Reading a minibinder interface on a SnoaL-like protein

The target is a SnoaL-like domain-containing protein from Actinomycetes. Its site combines hydrophobic strand and helix residues with loops that offer polar side chains and backbone groups.

Target sequence: MTTELMEKAVRYLRRVESFDFPGMRAMCTHTATVWHNDGTGEQTIDENLEQLERMSGGGGAVALRYDITRQFQKPDEVLQQHVLHITLPDGSGAELPVAMYFRFRDGLIDRIEEYATMVRPEGGAVRDAG

Starting minibinder, 93 residues: HDFLEEAAAFARSAIRKRGGTILRARRESENRYVILYRRDGETKVLVLERDPKNRISQKLYLKRGDELRLIAETPPGSNAIGVVLNIRAILAN

Here is the predicted structure of the unmutated complex.
């Protein structure tokens, strides 16, 4: 079993960490799409990268770190679990559990689906740890 | 999966980590969640709203008795990174 696609999924996320937008785009097909579990629907890869660039201030407003915990591969798909660490300049942050699906075509990313959770579920009591 | 509820949960956690006390947190409608809290002697209302495209925005009000004064707001945001960043930014007020 080859690990090539799983290595590409990791490489894509390392390029996200370095805010290498041309490098991220170069890993994707012309028609690649991105979807998030936030109800906002489909984006082209170009729309997704533009949004990420705006949100990150071109890389100066936030630090992103992907801590990859599990990967599974089929012939043209990768399913990955990771924790996304978001750190602001004042040192505060957030840790988001994420499952991410990659579909490849001709060795390039053709689709990304992100299933993210913003916080650990709160307990049923008023003493939620947050 | 309810992304507005997750955004609200993150906001409640972020308020508590900044020393705030949640007085009330309630889903007021399908697209609106309201958090009443106290921090540094001030009572504030954080409103999270979901628009027709499912993007989430926030408005922060200062509460004086029965009156609310808008003191900050964010543009609509989407995906987990965008929503987390917006909530952190508005809570700096």
């Amino acid at each position: 079993m080859t690990t090539e696609l799983m290595e590409k999924a990791v490489r894509y996320l390392r390029r996200v960490e370095s805010f290498d937008f041309p490098g991220m785009r170069a890993m994707c097909t012309h028609t690649a799409t991105v979807w998030h579990n936030d109800g906002t629907g489909e984006q082209t890869i170009d729309e997704n990268l533009e949004q990420l660039e705006r949100m990150s201030g071109g890389g100066g407003a936030v630090a992103l770190r992907y801590d990859i915990t599990r990967q599974f591969q089929k012939p043209d798909e990768v399913l990955q679990q990771h924790v996304l660490h978001i750190t602001l300049p004042d040192g505060s942050g957030a840790e988001l559990p994420v499952a991410m699906y990659f579909r490849f075509r001709d060795g390039l990313i053709d689709r990304i689906e992100e299933y993210a959770t913003m916080v650990r579920p709160e307990g049923g009591a008023v003493r939620d740890a947050g | 999966h309810d992304f507005l509820e997750e955004a609200a949960a993150f906001a409640r956690s972020a308020i508590r980590k900044r020393g705030g006390t949640i007085l009330r947190a309630r889903r007021e409608s399908e697209n609106r969640y309201v958090i009443l809290y106290r921090r540094d002697g001030e009572t504030k209302v954080l409103v999270l709203e979901r628009d027709p495209k499912n993007r989430i925005s926030q408005k922060l009000y200062l509460k004086r008795g029965d009156e609310l004064r808008l003191i900050a707001e964010t543009p609509p945001g989407s995906n987990a990174i965008g929503v987390v960043l917006n909530i952190r930014a508005i809570l700096a007020n």

All structures and outcomes here are computed, so experiments might tell a different story. Each candidate is made from, and compared with, the incumbent, the best design so far.

Which binds more strongly, the starting design or a candidate with E6R and N79S?

Result: The start, by a wide predicted margin. Its Glu6 hydrogen-bonds to the target's Met118 backbone, and its Asn79 rests against target His36 and Met55. The candidate has no reliable pose, and neither mutation can be blamed separately.

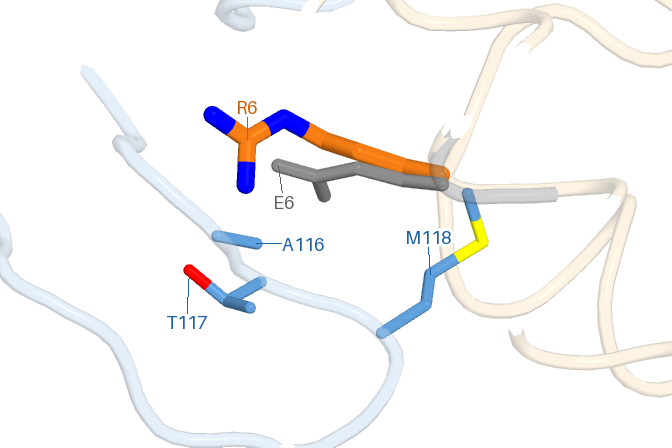
E6R overlaid on the incumbent's pose, with the old side chain gray, the new one orange and target Ala116, Thr117 and Met118 blue. In every panel, a dashed line is a polar contact in that particular model; some don't hold up in repeat predictions, and the text doesn't count them.

Which way does binding move with S78N and N79W?

Result: Sharply downward, in the prediction. In this binder loop, Ser78 hydrogen-bonds to target Gln51, and the Asn79 backbone to target Asp38. Larger residues may crowd the loop, though their placement is uncertain.

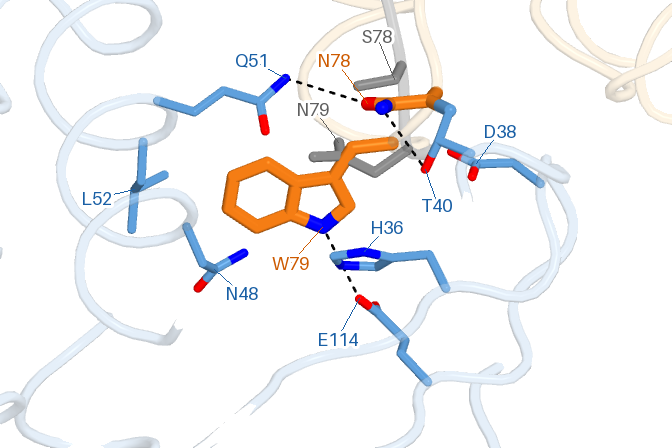
S78N and N79W near target His36, Asp38, Thr40 and Gln51.

Is a candidate with F10M and L85Y a tighter or a looser binder?

Result: Much looser, as modelled. Phe10 on binder helix 1 touches target Ala94 and Met118, while Leu85 on helix 2 meets target Met55 and Val62. Either mutation could upset hydrophobic packing, and no dependable complex emerges.

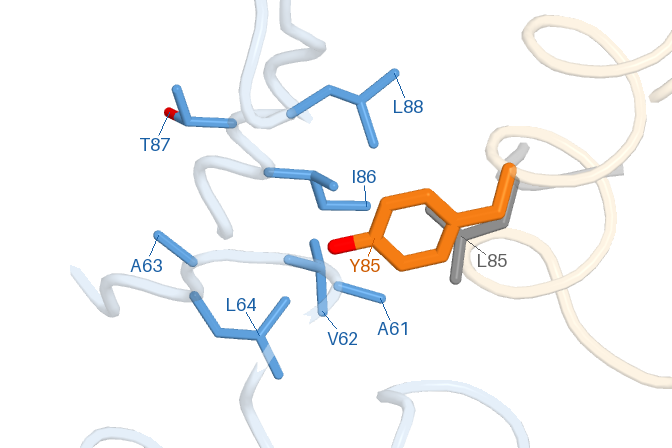
L85Y overlaid on the incumbent's pose, near target Val62, Ile86 and Leu88.

Could R12N cost the binder some grip?

Result: Yes, the predicted grip loosens greatly. Arg12 on binder helix 1 only grazes target Glu122, so contacts hardly explain the loss of a clear pose. Asparagine's poor fit to helices might contribute.

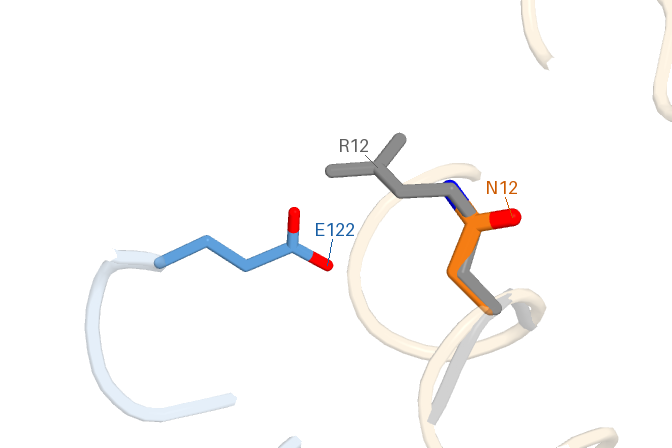
R12N overlaid on the incumbent's pose, with target Glu122.

What happens to binding with A7V and R16K?

Result: It is predicted to deteriorate badly. On binder helix 1, Ala7 brushes target Met118 and Arg16 forms a salt bridge with target Glu122. Neither replacement keeps a steady contact, although lysine retains the charge, and binder Val84 leaves target Leu96.

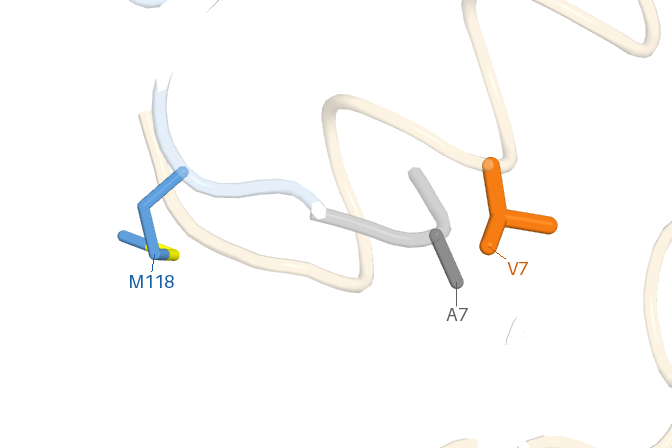
A7V beside target Met118.

What verdict describes the predicted effect of F3R with V84A?

Result: Decline, and a large one. Binder Phe3 and Val84 both lean on target Met118, with Val84 also reaching target Ile86 and Leu96. Added charge or lost bulk could spoil this hydrophobic cluster, but the new pose is unresolved.

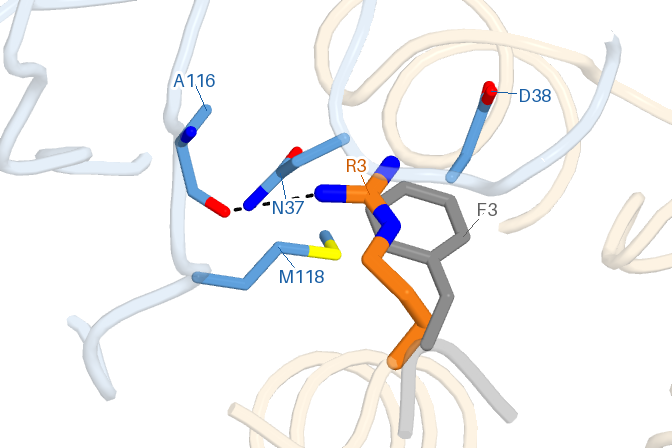
F3R near target Asn37, Asp38 and Met118.

How does S78N alone rank against the incumbent?

Result: The incumbent is predicted to bind far more strongly. Binder Ser78 fits against target Thr40 while bonding to Gln51; asparagine yields no trustworthy pose. This mutation is damaging even without N79W, perhaps because the position needs a small side chain.

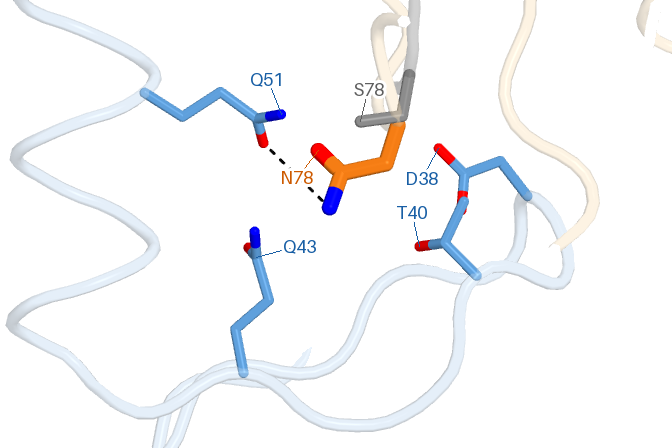
S78N near target Thr40, Gln43 and Gln51.

In which direction do E6M and K53T move binding?

Result: Steeply downward, as computed, with no settled pose. Methionine cannot reproduce binder Glu6's hydrogen bond to the target backbone. Binder loop residue Lys53 only skims target Gly39 and Thr40, but its mutation may also matter.

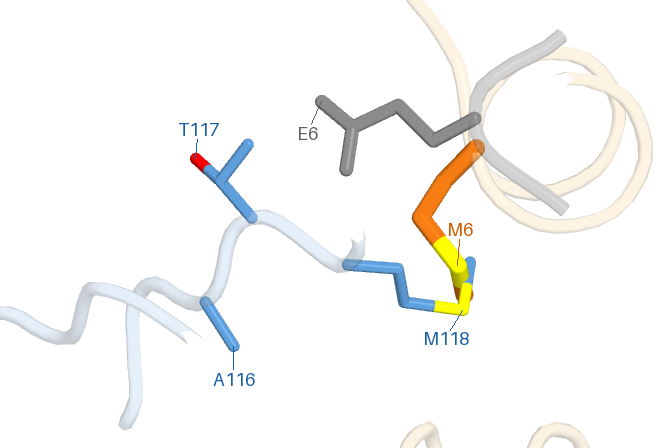
E6M overlaid on the incumbent's pose, near target Thr117 and Met118.

Does L85I make a tighter or a looser binder?

Result: Tighter, in the prediction. Like leucine, binder Ile85 contacts target Met55 and Val62, while elsewhere binder Arg18 gains a salt bridge to target Asp90. The different branching may subtly reseat the binder. This candidate becomes the incumbent.

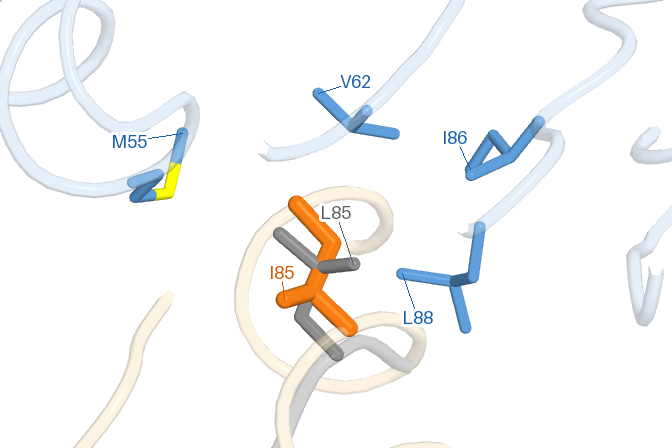
L85I among target Met55, Val62, Ile86 and Leu88.

Could E6T with N54L weaken the binder's hold?

Result: Yes, the modelled hold weakens severely. Binder Glu6 now hydrogen-bonds to target Thr117 as well as Met118, and Asn54 on binder strand 4 bonds to the target's Gly39 backbone. Threonine may be too short, and leucine's side chain cannot hydrogen-bond; neither is placed reliably.

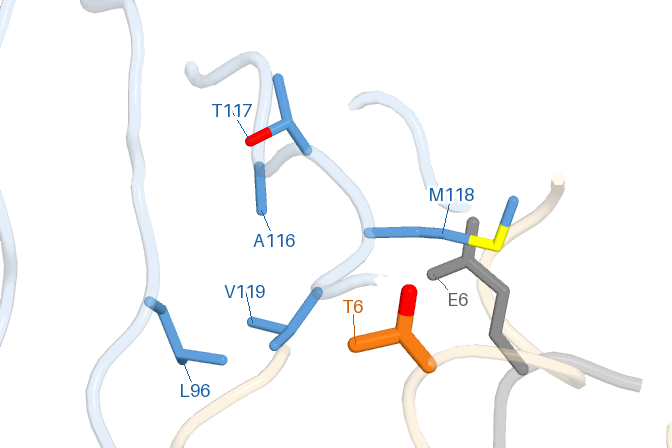
E6T near target Thr117, Met118 and Val119.

What happens when the binder carries N54T?

Result: Predicted binding falls steeply, and the pose becomes doubtful. Binder Asn54 lies against target Gly39 and Thr40. Threonine is also polar, so the backbone hydrogen bond may depend on asparagine's reach and geometry.

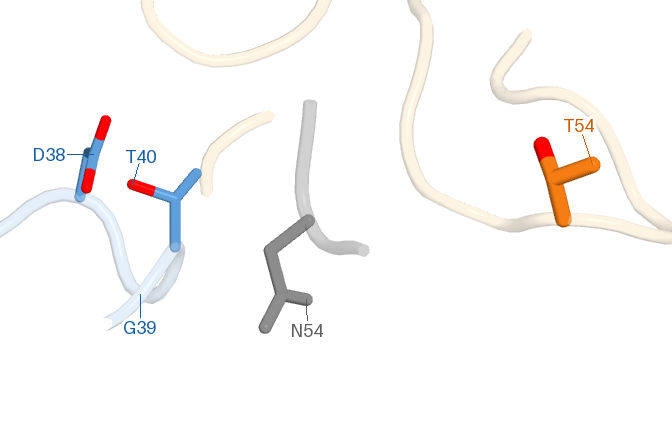
N54T overlaid on the incumbent's pose, beside target Asp38, Gly39 and Thr40.

What is the computed consequence of E6R alone?

Result: Decline, by a wide margin. Arginine replaces the binder's hydrogen-bond acceptor at target Thr117 and Met118 with a longer, positive donor, and no credible pose remains. The methionine and threonine candidates are also consistent with a need for glutamate here.

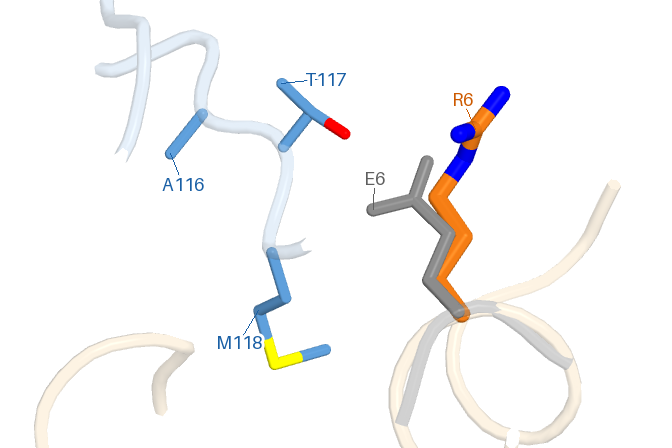
E6R overlaid on the incumbent's pose, beside target Ala116, Thr117 and Met118.

Which binds more strongly, the V83R candidate or the incumbent?

Result: The incumbent, by a large predicted gap. Val83 on binder helix 2 sits against target Met118. A long, charged side chain probably suits that nonpolar contact poorly, though the new arrangement is uncertain.

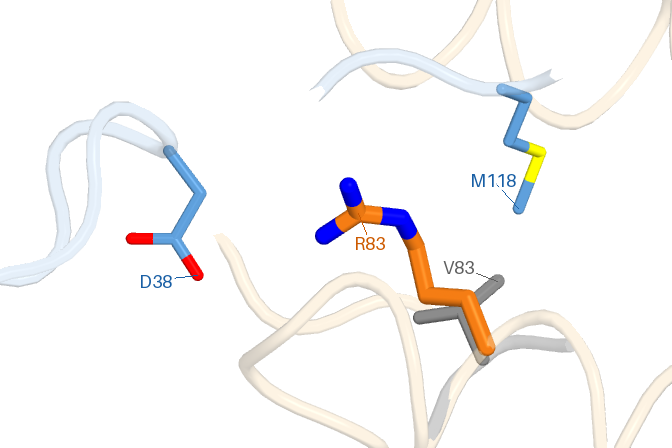
V83R near target Asp38 and Met118.

Which way does N79F move binding?

Result: Downward, as modelled. Binder Phe79 keeps asparagine's contacts with target His36, Asp38 and Met55, and adds Gln43 and Gln51. However, binder Ile81 loses target Met55 and Leu64, and binder Ile85 also loses Met55. The ring seems to gain its contacts at the expense of helix 2.

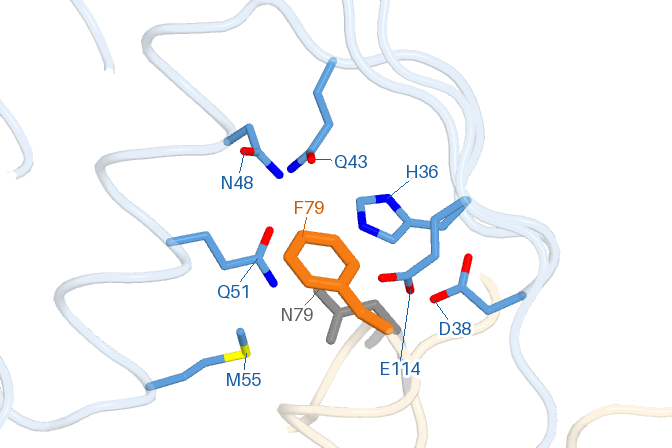
N79F among target His36, Gln43, Gln51 and Met55.

Is the I85N candidate tighter or looser than the incumbent?

Result: Far looser in the prediction, with no convincing pose. A polar amide replaces the binder's hydrocarbon against target Met55 and Val62. Alongside the leucine, isoleucine and tyrosine results, this suggests a preference for aliphatic side chains.

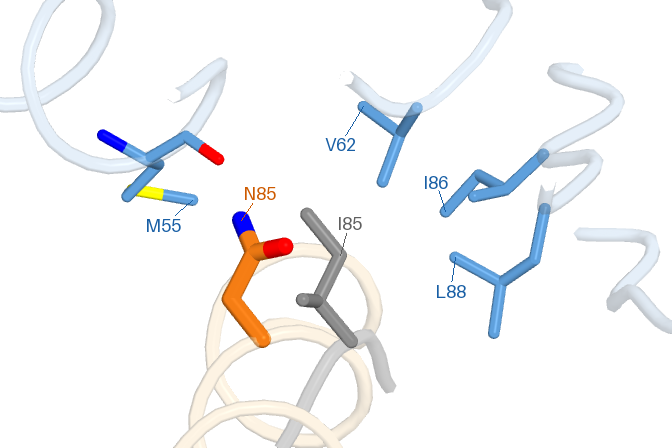
I85N near target Met55, Val62, Ile86 and Leu88.

Could R88L cost the binder some grip?

Result: No, the predicted grip tightens. On binder helix 2, leucine gives up arginine's hydrogen bond to the target's Gly93 backbone but nestles against target Leu88, Ser92 and Gly93, a patch that may prefer a nonpolar partner. Binder Arg18 gains a hydrogen bond to target Ser92, while binder Ile81 loses target Leu64. The incumbent now carries L85I and R88L.

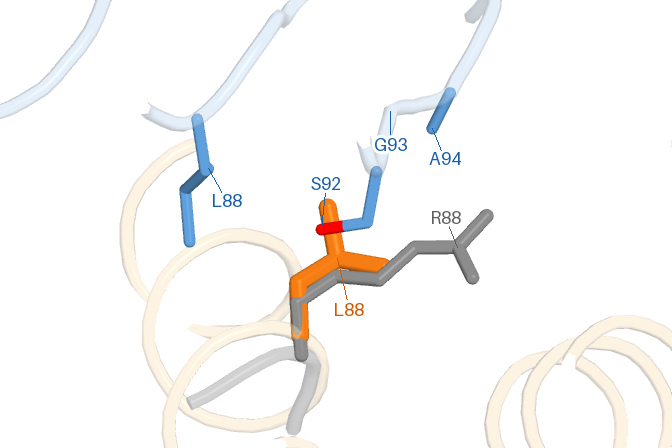
R88L beside target Leu88, Ser92, Gly93 and Ala94.

What happens to binding with F3M and I81M?

Result: It is predicted to improve. Binder Met3 keeps phenylalanine's contacts with target Asp38 and Met118. Met81 on binder helix 2 retains target Met55, Leu84 and Ile86 and adds Leu52 and Leu64, although binder Phe10 loses target Met118 and binder Ile85 loses target Met55. The longer Met81 may fill the hydrophobic space better, but the credit cannot be divided. Both mutations are kept.

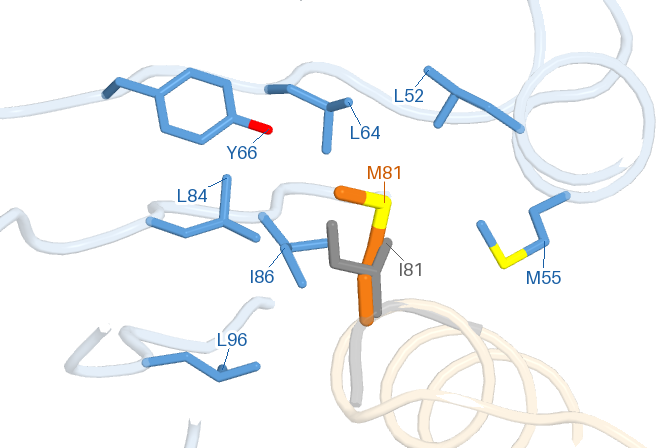
I81M among target Leu52, Met55, Leu64, Leu84 and Ile86.

Which word sums up the modelled effect of L88H with A92H?

Result: Decline, and a steep one. Binder His88 still touches target Leu88 and adds a hydrogen bond to Ser92, but lacks leucine's contact with Gly93. Binder residue 92 merely grazes target Asp90 either way. The new bond may poorly repay lost nonpolar packing, though either mutation could be responsible.

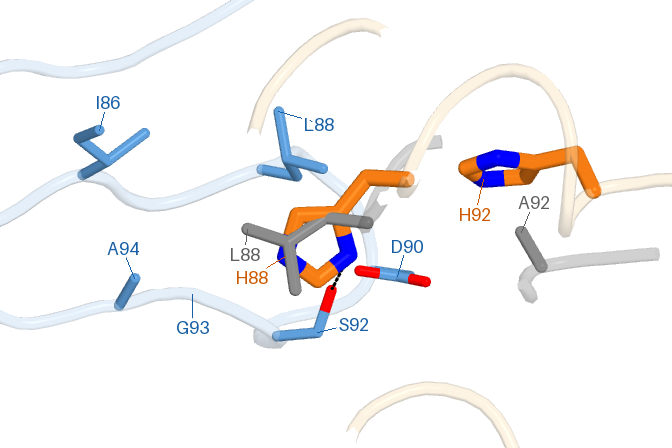
L88H and A92H near target Leu88, Asp90, Ser92 and Gly93.

How does F10W rank against the incumbent?

Result: The incumbent is predicted to bind more strongly. Binder Trp10 keeps target Ala94 and adds Met118, and binder Ile85 gains target Met55 and Ile86. Yet binder Glu6, Ala7 and Val84 lose packing against target Thr117, Met118 and Ile86, respectively. The larger ring may displace its neighbours.

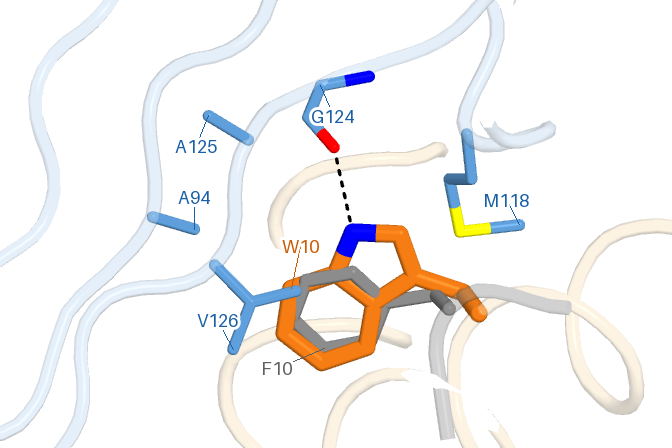
F10W near target Ala94, Met118 and Val126.

The best design overall carries F3M, I81M, L85I and R88L. It is predicted to bind far better than the start, with a confidently modelled interface.

Final sequence: HDMLEEAAAFARSAIRKRGGTILRARRESENRYVILYRRDGETKVLVLERDPKNRISQKLYLKRGDELRLIAETPPGSNAMGVVINILAILAN

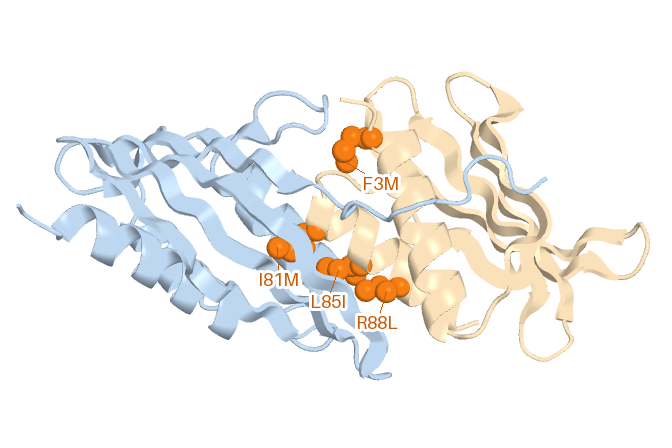
The final complex, with the target pale blue, the binder pale orange and side chains that differ from the start as orange spheres.

The predictions favor a hydrophobic face on binder helix 2: methionine at 81 reaching target Leu52, Leu64 and Leu84, valines at 83 and 84 against target Met118, isoleucine at 85 on target Val62, and leucine at 88 beside the target's Leu88. On helix 1, binder Met3, Ala7 and Phe10 extend the nonpolar contact over target Met118 and Ala94.

Around that face, they favor closely fitted polar residues: binder Glu6 at target Thr117 and Met118, binder Asn54 at target Gly39, and binder Ser78 and Asn79 at target Gln51 and Asp38. Binder Arg18 pairs with target Asp90, and binder Arg12 appears worth retaining despite little contact. The predictions argue against arginine at binder positions 6 and 83, asparagine at 78 and 85, threonine at 54, and larger rings at 10 and 79, where new contacts come with losses elsewhere.